# A minibinder against an Fe-S metabolism associated domain-containing protein

The surface covered by the binder joined a helix and its adjoining loop, a stretch of strand, and the end of the target's last helix. It offered nonpolar side chains, several acidic groups and exposed backbone. The target was an Fe-S metabolism associated domain-containing protein from Gemmatimonadota, and the binder was a helical chain of 70 residues.

Target sequence: MESAAVDSGIPPSIDRVLRLFRSMGREEKMQALVQYSKKLEPLPERFKDLDRGAFNVPECQTRVDIIPEMRDGKMYFHADLNVRESPTIAAVLAIIFAAVNGQPPSTTLAIPGDFVSTLMESIGLAAREPGLNAMITRLKRYAREAQMLTA

Starting binder: NFILPILLAILDEPGEVDKHVKQAKKLMSPKTIKEFMKLLRKNIAMFEKAGKEPDFVEAMKKVLKKLEAS

This is the structural model for those sequences.
């Protein structure tokens, strides 16, 4: 019954981040994004030999690969990117992966449509929003297909 | 495990059958390959019954056949 955020549909940790960012000024948001970017885990070694062609996100200005995995009905996402070149992307992925990894695909589908715009509000990174939104669209596609293909 | 990523690769690149088989054999244990083959059979049946995704169905059939030959 501790599912108030589930009743609203928003994953709880994403909801907390959105509430926090709404309360922050520009400099605080930038500092938070830097801290989150440091938390993104590197691509696990086991995926090193996977052909990445299907997993590249072409809408990003830098190279970003996102690889989905299912284990026992739970979804895990992994990313390969240069964090120093793309710290905003790394921060956003770190926030999302912390919320959805180890959860059913439905948790990924619950990411709010305004997640990127809420995080980027008033910090002047609008040029990054199309690539960030494309990444979330990609994660949701993987979640829908995982539900269908691995049921 | 590699079942979902290779299924997605087949869906997105149905013409690359030999590549998908090579990836499965390289990355999956024998136990995982058996699970993958069962899931391929299930998906082939499901999509054929629905009349959907003929390129995906054909690709899965070819991948399954090559794995069975191993």
């Amino acid at each position: 019954m501790e599912s108030a955020a589930v009743d609203s549909g928003i994953p709880p940790s994403i909801d907390r981040v959105l509430r926090l960012f709404r309360s922050m000024g520009r400099e605080e948001k930038m500092q938070a994004l830097v801290q989150y970017s440091k938390k993104l885990e590197p691509l696990p070694e086991r995926f090193k030999d996977l052909d990445r062609g299907a997993f590249n996100v072409p809408e990003c200005q830098t190279r970003v690969d996102i690889i989905p995995e299912m284990r026992d009905g739970k979804m895990y996402f992994h990313a390969d990117l240069n964090v120093r070149e793309s710290p905003t992307i790394a921060a956003v992925l770190a926030i999302i992966f912390a919320a959805v990894n180890g959860q059913p695909p439905s948790t990924t589908l619950a990411i709010p449509g305004d997640f990127v715009s809420t995080l980027m509000e008033s910090i002047g990174l609008a040029a990054r929003e199309p690539g960030l939104n494309a990444m979330i669209t990609r994660l949701k596609r993987y979640a829908r297909e995982a539900q269908m293909l691995t049921a | 495990n590699f079942i979902l990523p290779i299924l997605l690769a087949i869906l997105d690149e149905p013409g690359e059958v030999d590549k998908h088989v090579k990836q499965a054999k390289k990355l999956m244990s024998p136990k995982t390959i058996k699970e993958f083959m069962k899931l391929l059979r299930k998906n082939i049946a499901m999509f054929e019954k629905a009349g959907k995704e003929p390129d995906f169905v054909e690709a899965m059939k070819k991948v399954l056949k090559k794995l069975e030959a191993s």

Nothing was measured at the bench: all structures and changes in binding were computed. Each step made one or more replacements in the running best and was compared with it.

## Step 1: P5L

P5, in the binder's first helix, rested against target F55. With leucine there, predicted affinity fell sharply. Leucine reached target F47, L50 and I67 as well, but binder F2 and Q23 lost touch with target L50, and Q23 lost its hydrogen bond to the target's D49 backbone. The larger side chain probably crowded its neighbors away from the loop.

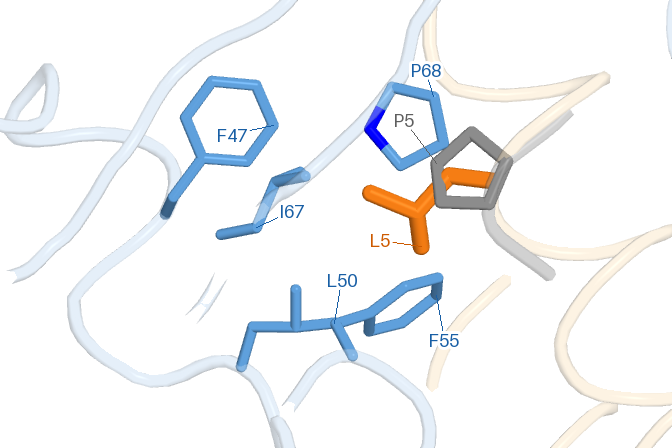
P5L beside target F47, L50, F55, I67 and P68, with the old side chain gray, the new one orange and target residues blue. Each close-up shows one of several predicted models, with close polar atoms joined by dashes; the text follows the consensus of the predictions, so the two can differ.

## Step 2: L4V

Binder L4 lay against target P68, E69, M70 and A146. Valine was predicted to weaken binding. The binder adopted another pose, with V4 near target M24, E28, Q31 and A32. Leucine's reach between strand and helix may have anchored the original arrangement.

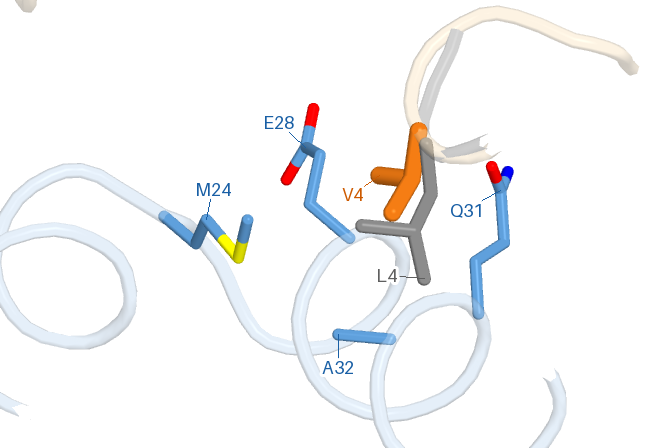
L4V with target M24, E28, Q31 and A32, the old binder laid onto the new pose.

## Step 3: K42W

K42, in the binder's third helix, hydrogen-bonded to the backbone of target A151. The tryptophan variant was predicted to bind much worse. No reliable pose emerged, so contacts could not explain the loss, although the bulky ring may have been hard to accommodate.

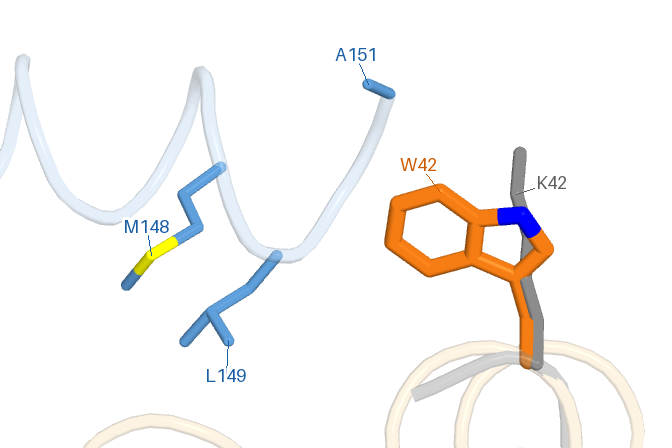
K42W laid onto the earlier design's pose, near target M148, L149 and A151.

## Step 4: N43L

Binder N43 touched target L149 and hydrogen-bonded to its backbone. Leucine reduced predicted binding. It still touched L149 but could not supply the hydrogen bond, and binder F2 and L39 parted from target L50 and T150, respectively. Nonpolar contact alone apparently could not replace the amide.

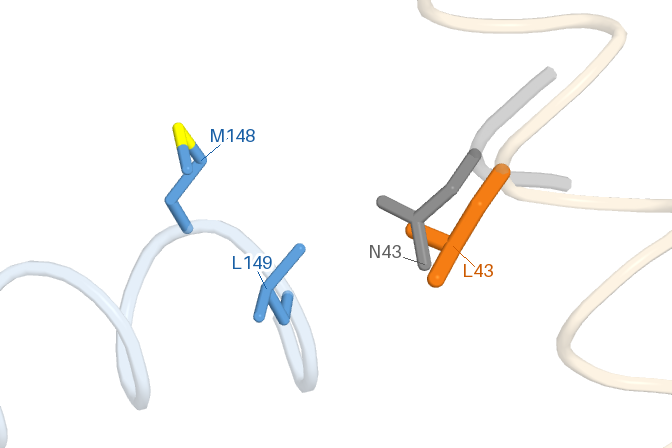
N43L beside target M148 and L149.

## Step 5: M46K

M46, also in the binder's third helix, only grazed target M148. Predicted affinity rose with lysine, and this variant became the running best. K46 formed a hydrogen bond to the M148 backbone. Carbonyls at the end of a helix often lack partners, which probably made an amino group useful here.

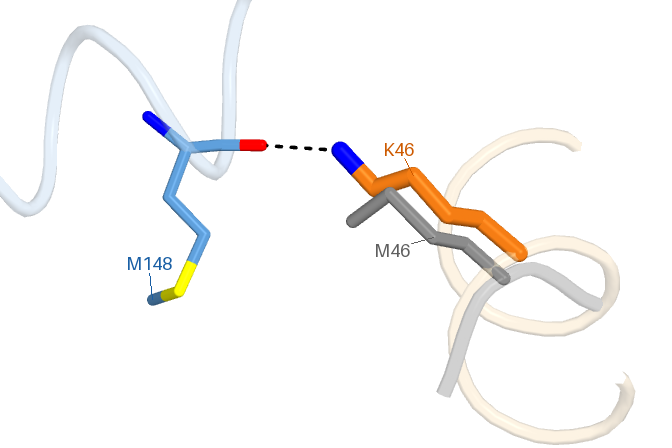
M46K beside target M148.

## Step 6: N1S + E53M

Binder N1 made a backbone hydrogen bond to target E69, while E53, in a binder loop, had no lasting target contact. Together, the replacements improved predicted binding, and both were carried forward in the running best. Serine kept the bond, and M53 settled against target M148. That nonpolar contact was a plausible contributor, but neither replacement was tested alone.

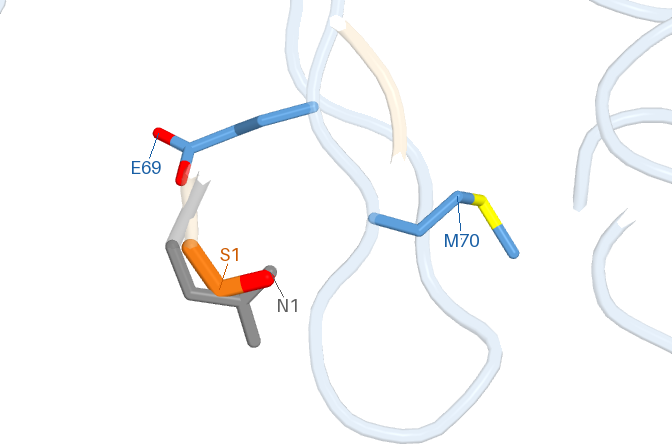
N1S beside target E69 and M70.

## Step 7: N43W

Tryptophan took the place of binder N43, which touched target L149 and bonded to its backbone. Predicted affinity dropped steeply. W43 retained both interactions and reached target T150, but binder K46 lost its hydrogen bond, and binder D12 and L39 left target A54 and T150. The ring's bulk seemed to disturb the surrounding fit.

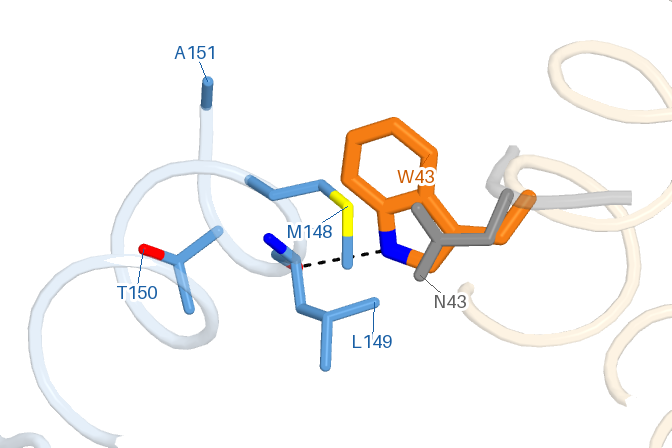
N43W with target M148, L149, T150 and A151.

## Step 8: P5L + K46N

Binder P5 now touched target L50, F55 and E69, and binder K46 bonded to the target's M148 backbone. The pair was predicted to weaken binding greatly. N46 found no stable partner, while L5 spread onto target F47, I67 and P68, and binder Q23 again lost its hold on target D49 and L50. Because P5L had done similar harm alone, the cost of K46N remained unknown.

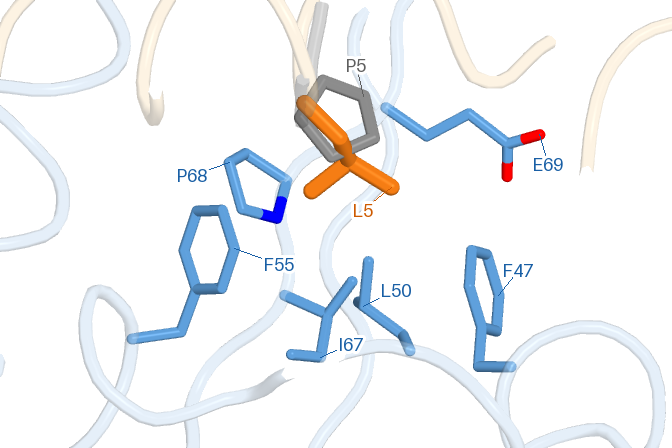
P5L among target F47, L50, F55, I67, P68 and E69.

## Step 9: L4F + A9G

Binder L4 sat against target P68, E69, M70 and A146, and binder A9 brushed target A54. Predicted binding was essentially unchanged, so the running best stood. F4 kept leucine's partners and added target M75, E145 and T150, while G9 remained marginal. Glycine's tendency to destabilize helices might have masked a gain.

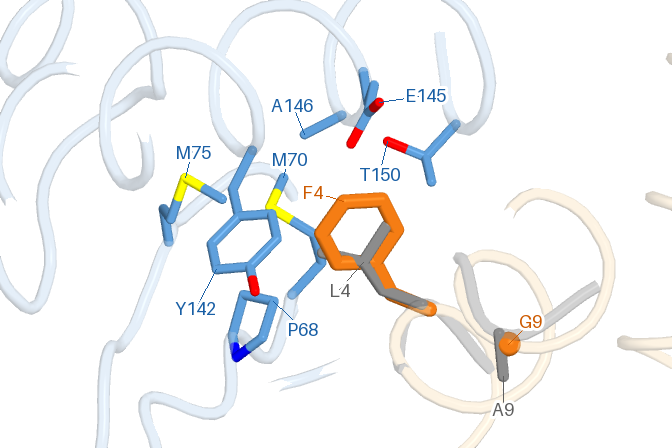
L4F + A9G with target P68, M70, M75, Y142, E145, A146 and T150.

## Step 10: L4F + P5A

Phenylalanine again replaced binder L4 between the target's strand and last helix, while alanine replaced P5, which touched target L50, F55 and E69. Predicted affinity held about level, and neither replacement was kept. F4 made the same broad contacts, whereas A5 touched only F55. Both side chains apparently fitted, although opposing effects could have canceled.

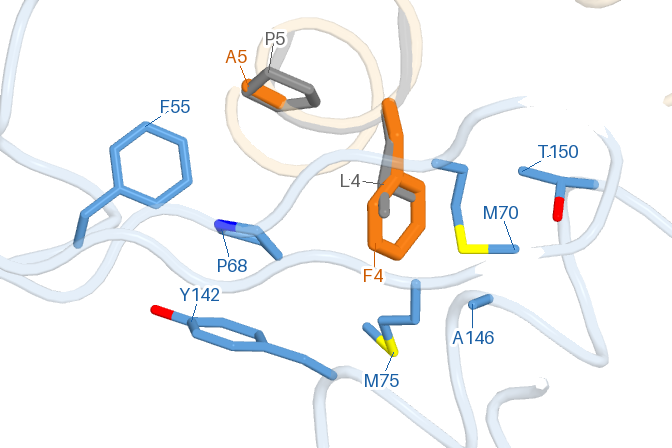
L4F + P5A with target F55, P68, M70, M75, Y142, A146 and T150.

## Step 11: F2R

Binder F2 leaned on target R46 and F47. Arginine made little difference to predicted binding and was not adopted. It touched only R46, while binder S1 gained a backbone-to-backbone hydrogen bond with target M70. That bond may have offset the loss of aromatic contact.

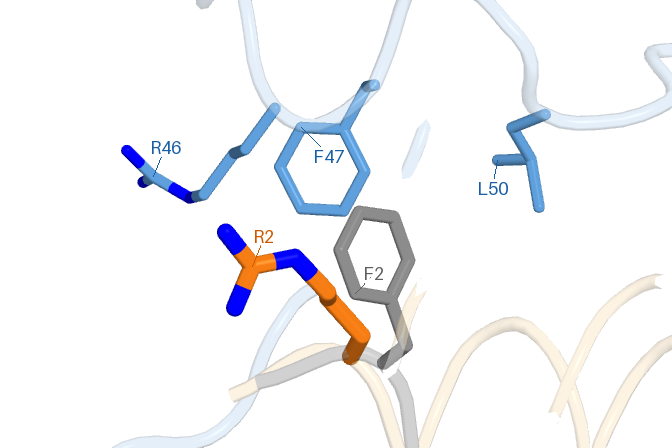
F2R beside target R46, F47 and L50.

## Step 12: L11F

L11, in the binder's first helix, lay against target E145. With phenylalanine, the design was predicted to bind worse. The ring kept that contact and added target M148, so the contacts did not explain the decline.

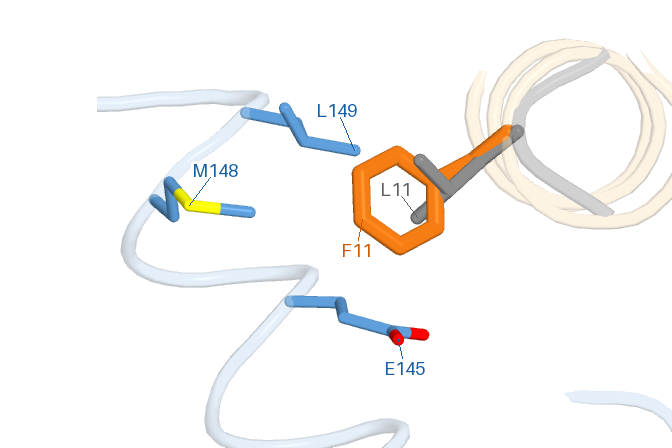
L11F beside target E145, M148 and L149.

## Step 13: K19R + L27W

In the binder's second helix, K19 formed a salt bridge with target D51 and rested against it, while L27 touched target D49 and L50. Predicted binding was greatly reduced. R19 kept only the salt bridge, and W27 kept leucine's partners, but binder Q23 lost its D49 backbone bond and its L50 contact. Either larger side chain could have eased the helix away from the loop.

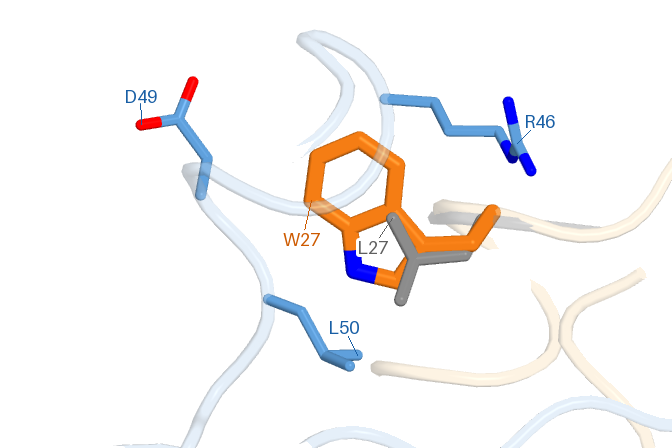
L27W beside target R46, D49 and L50.

## Step 14: S1R

Binder S1 held target E69 through a backbone hydrogen bond. Arginine caused a large fall in predicted affinity. The binder shifted to another pose, with R1 barely reaching target E145. A long, charged side chain may have suited this terminus poorly, despite the nearby acid.

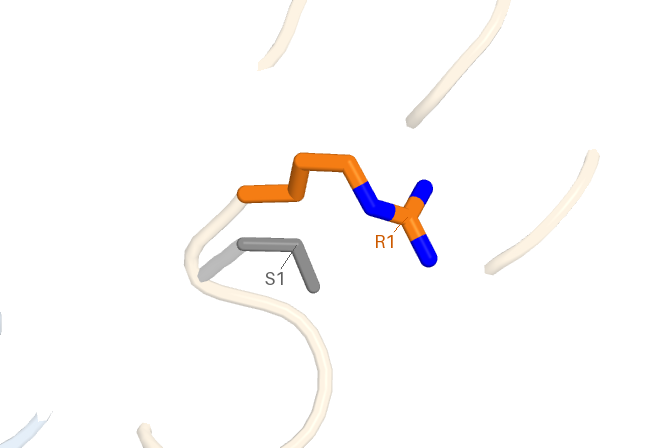
S1R with the old binder laid onto the new pose, and no target residue close enough to draw.

## Step 15: K19Q + K26E

Binder K19 paired with target D51, and binder K26 lay against target D49. The two replacements were predicted to weaken binding severely. No dependable pose was found. Removing one positive charge and reversing another probably made the helix a poor match for the acidic loop, though their shares could not be separated.

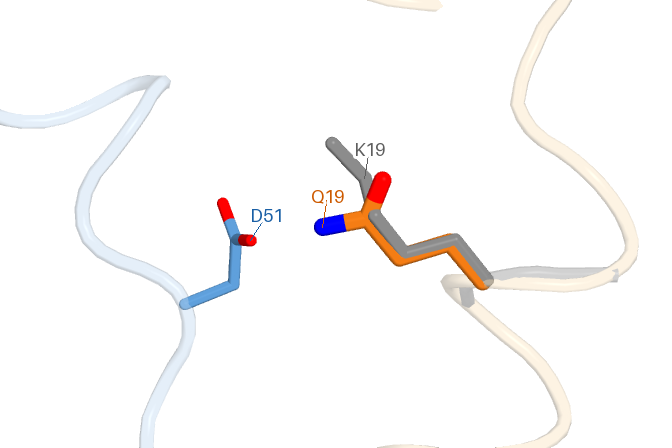
K19Q laid onto the earlier design's pose, near target D51.

## Step 16: F2E

Glutamate replaced binder F2, the neighbor of target R46 and F47. Predicted affinity scarcely moved, and phenylalanine stayed. E2 touched F47, and the backbone bond between binder S1 and target M70 appeared again. Tolerance of either charge suggested a permissive edge position.

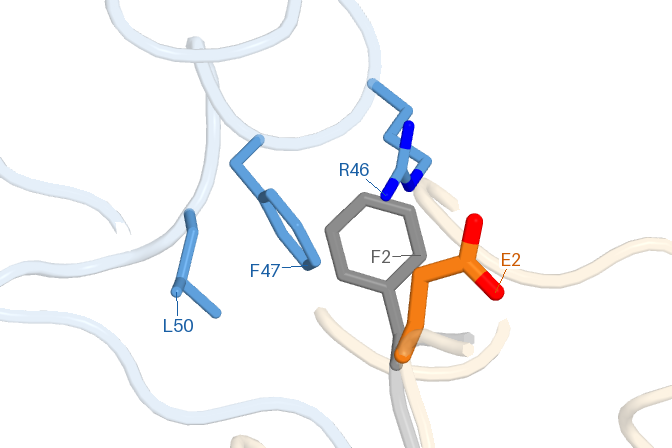
F2E beside target R46, F47 and L50.

## Step 17: K42E

Glutamate replaced binder K42, which bonded to the target's A151 backbone. Predicted binding stayed about the same, and the running best was retained. E42 had no persistent target contact. The bond thus seemed dispensable, pointing to size or shape as tryptophan's problem in step 3.

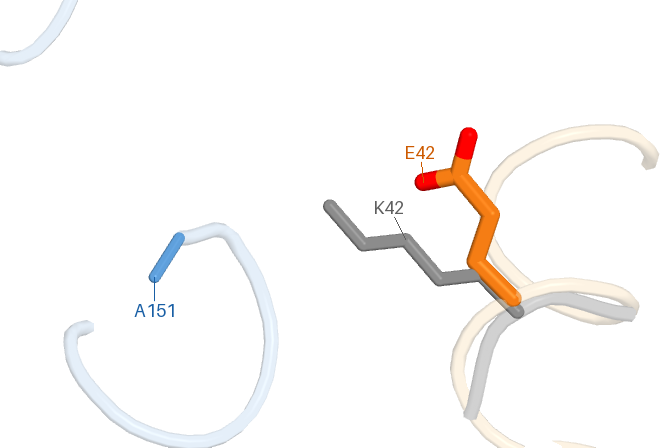
K42E near target A151.

## The resulting design

The best design overall came from step 6 and carried N1S + M46K + E53M. It was predicted to bind far better than the starting binder, with a confidently modelled interface.

Final binder: SFILPILLAILDEPGEVDKHVKQAKKLMSPKTIKEFMKLLRKNIAKFEKAGKMPDFVEAMKKVLKKLEAS

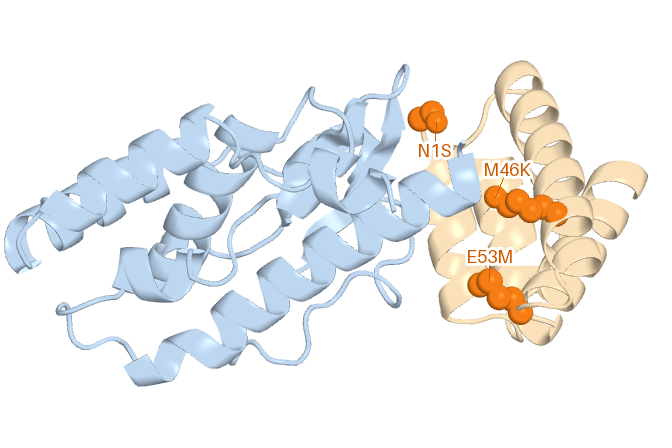
The final complex, with the target pale blue, the binder pale orange and side chains that differ from the start as orange spheres.

## What the predictions favored

Along the binder's first helix, the predictions favored fit over bulk. Position 4 suited leucine against target P68, M70 and A146, and tolerated phenylalanine in paired replacements, but not valine. Position 5 needed a compact side chain beside target F55, and position 11 preferred leucine to phenylalanine. A small polar residue suited position 1, where arginine was best avoided.

At the target's last helix, the favored arrangement combined hydrogen-bond donors at binder N43 and K46 with nonpolar contacts from binder L7, L39, F47, M53 and F56 around target M148 and L149. Only the K46 replacement was shown to raise predicted affinity on its own. Binder positions 2 and 42 tolerated either charge, but tryptophan was strongly disfavored at 42 and 43.

Facing the target's acidic loop, the predictions favored keeping binder K19, K26 and L27, with Q23 bonded to the backbone of target D49 and D51. Larger side chains that added contacts while dislodging these backbone bonds were the clearest thing to avoid.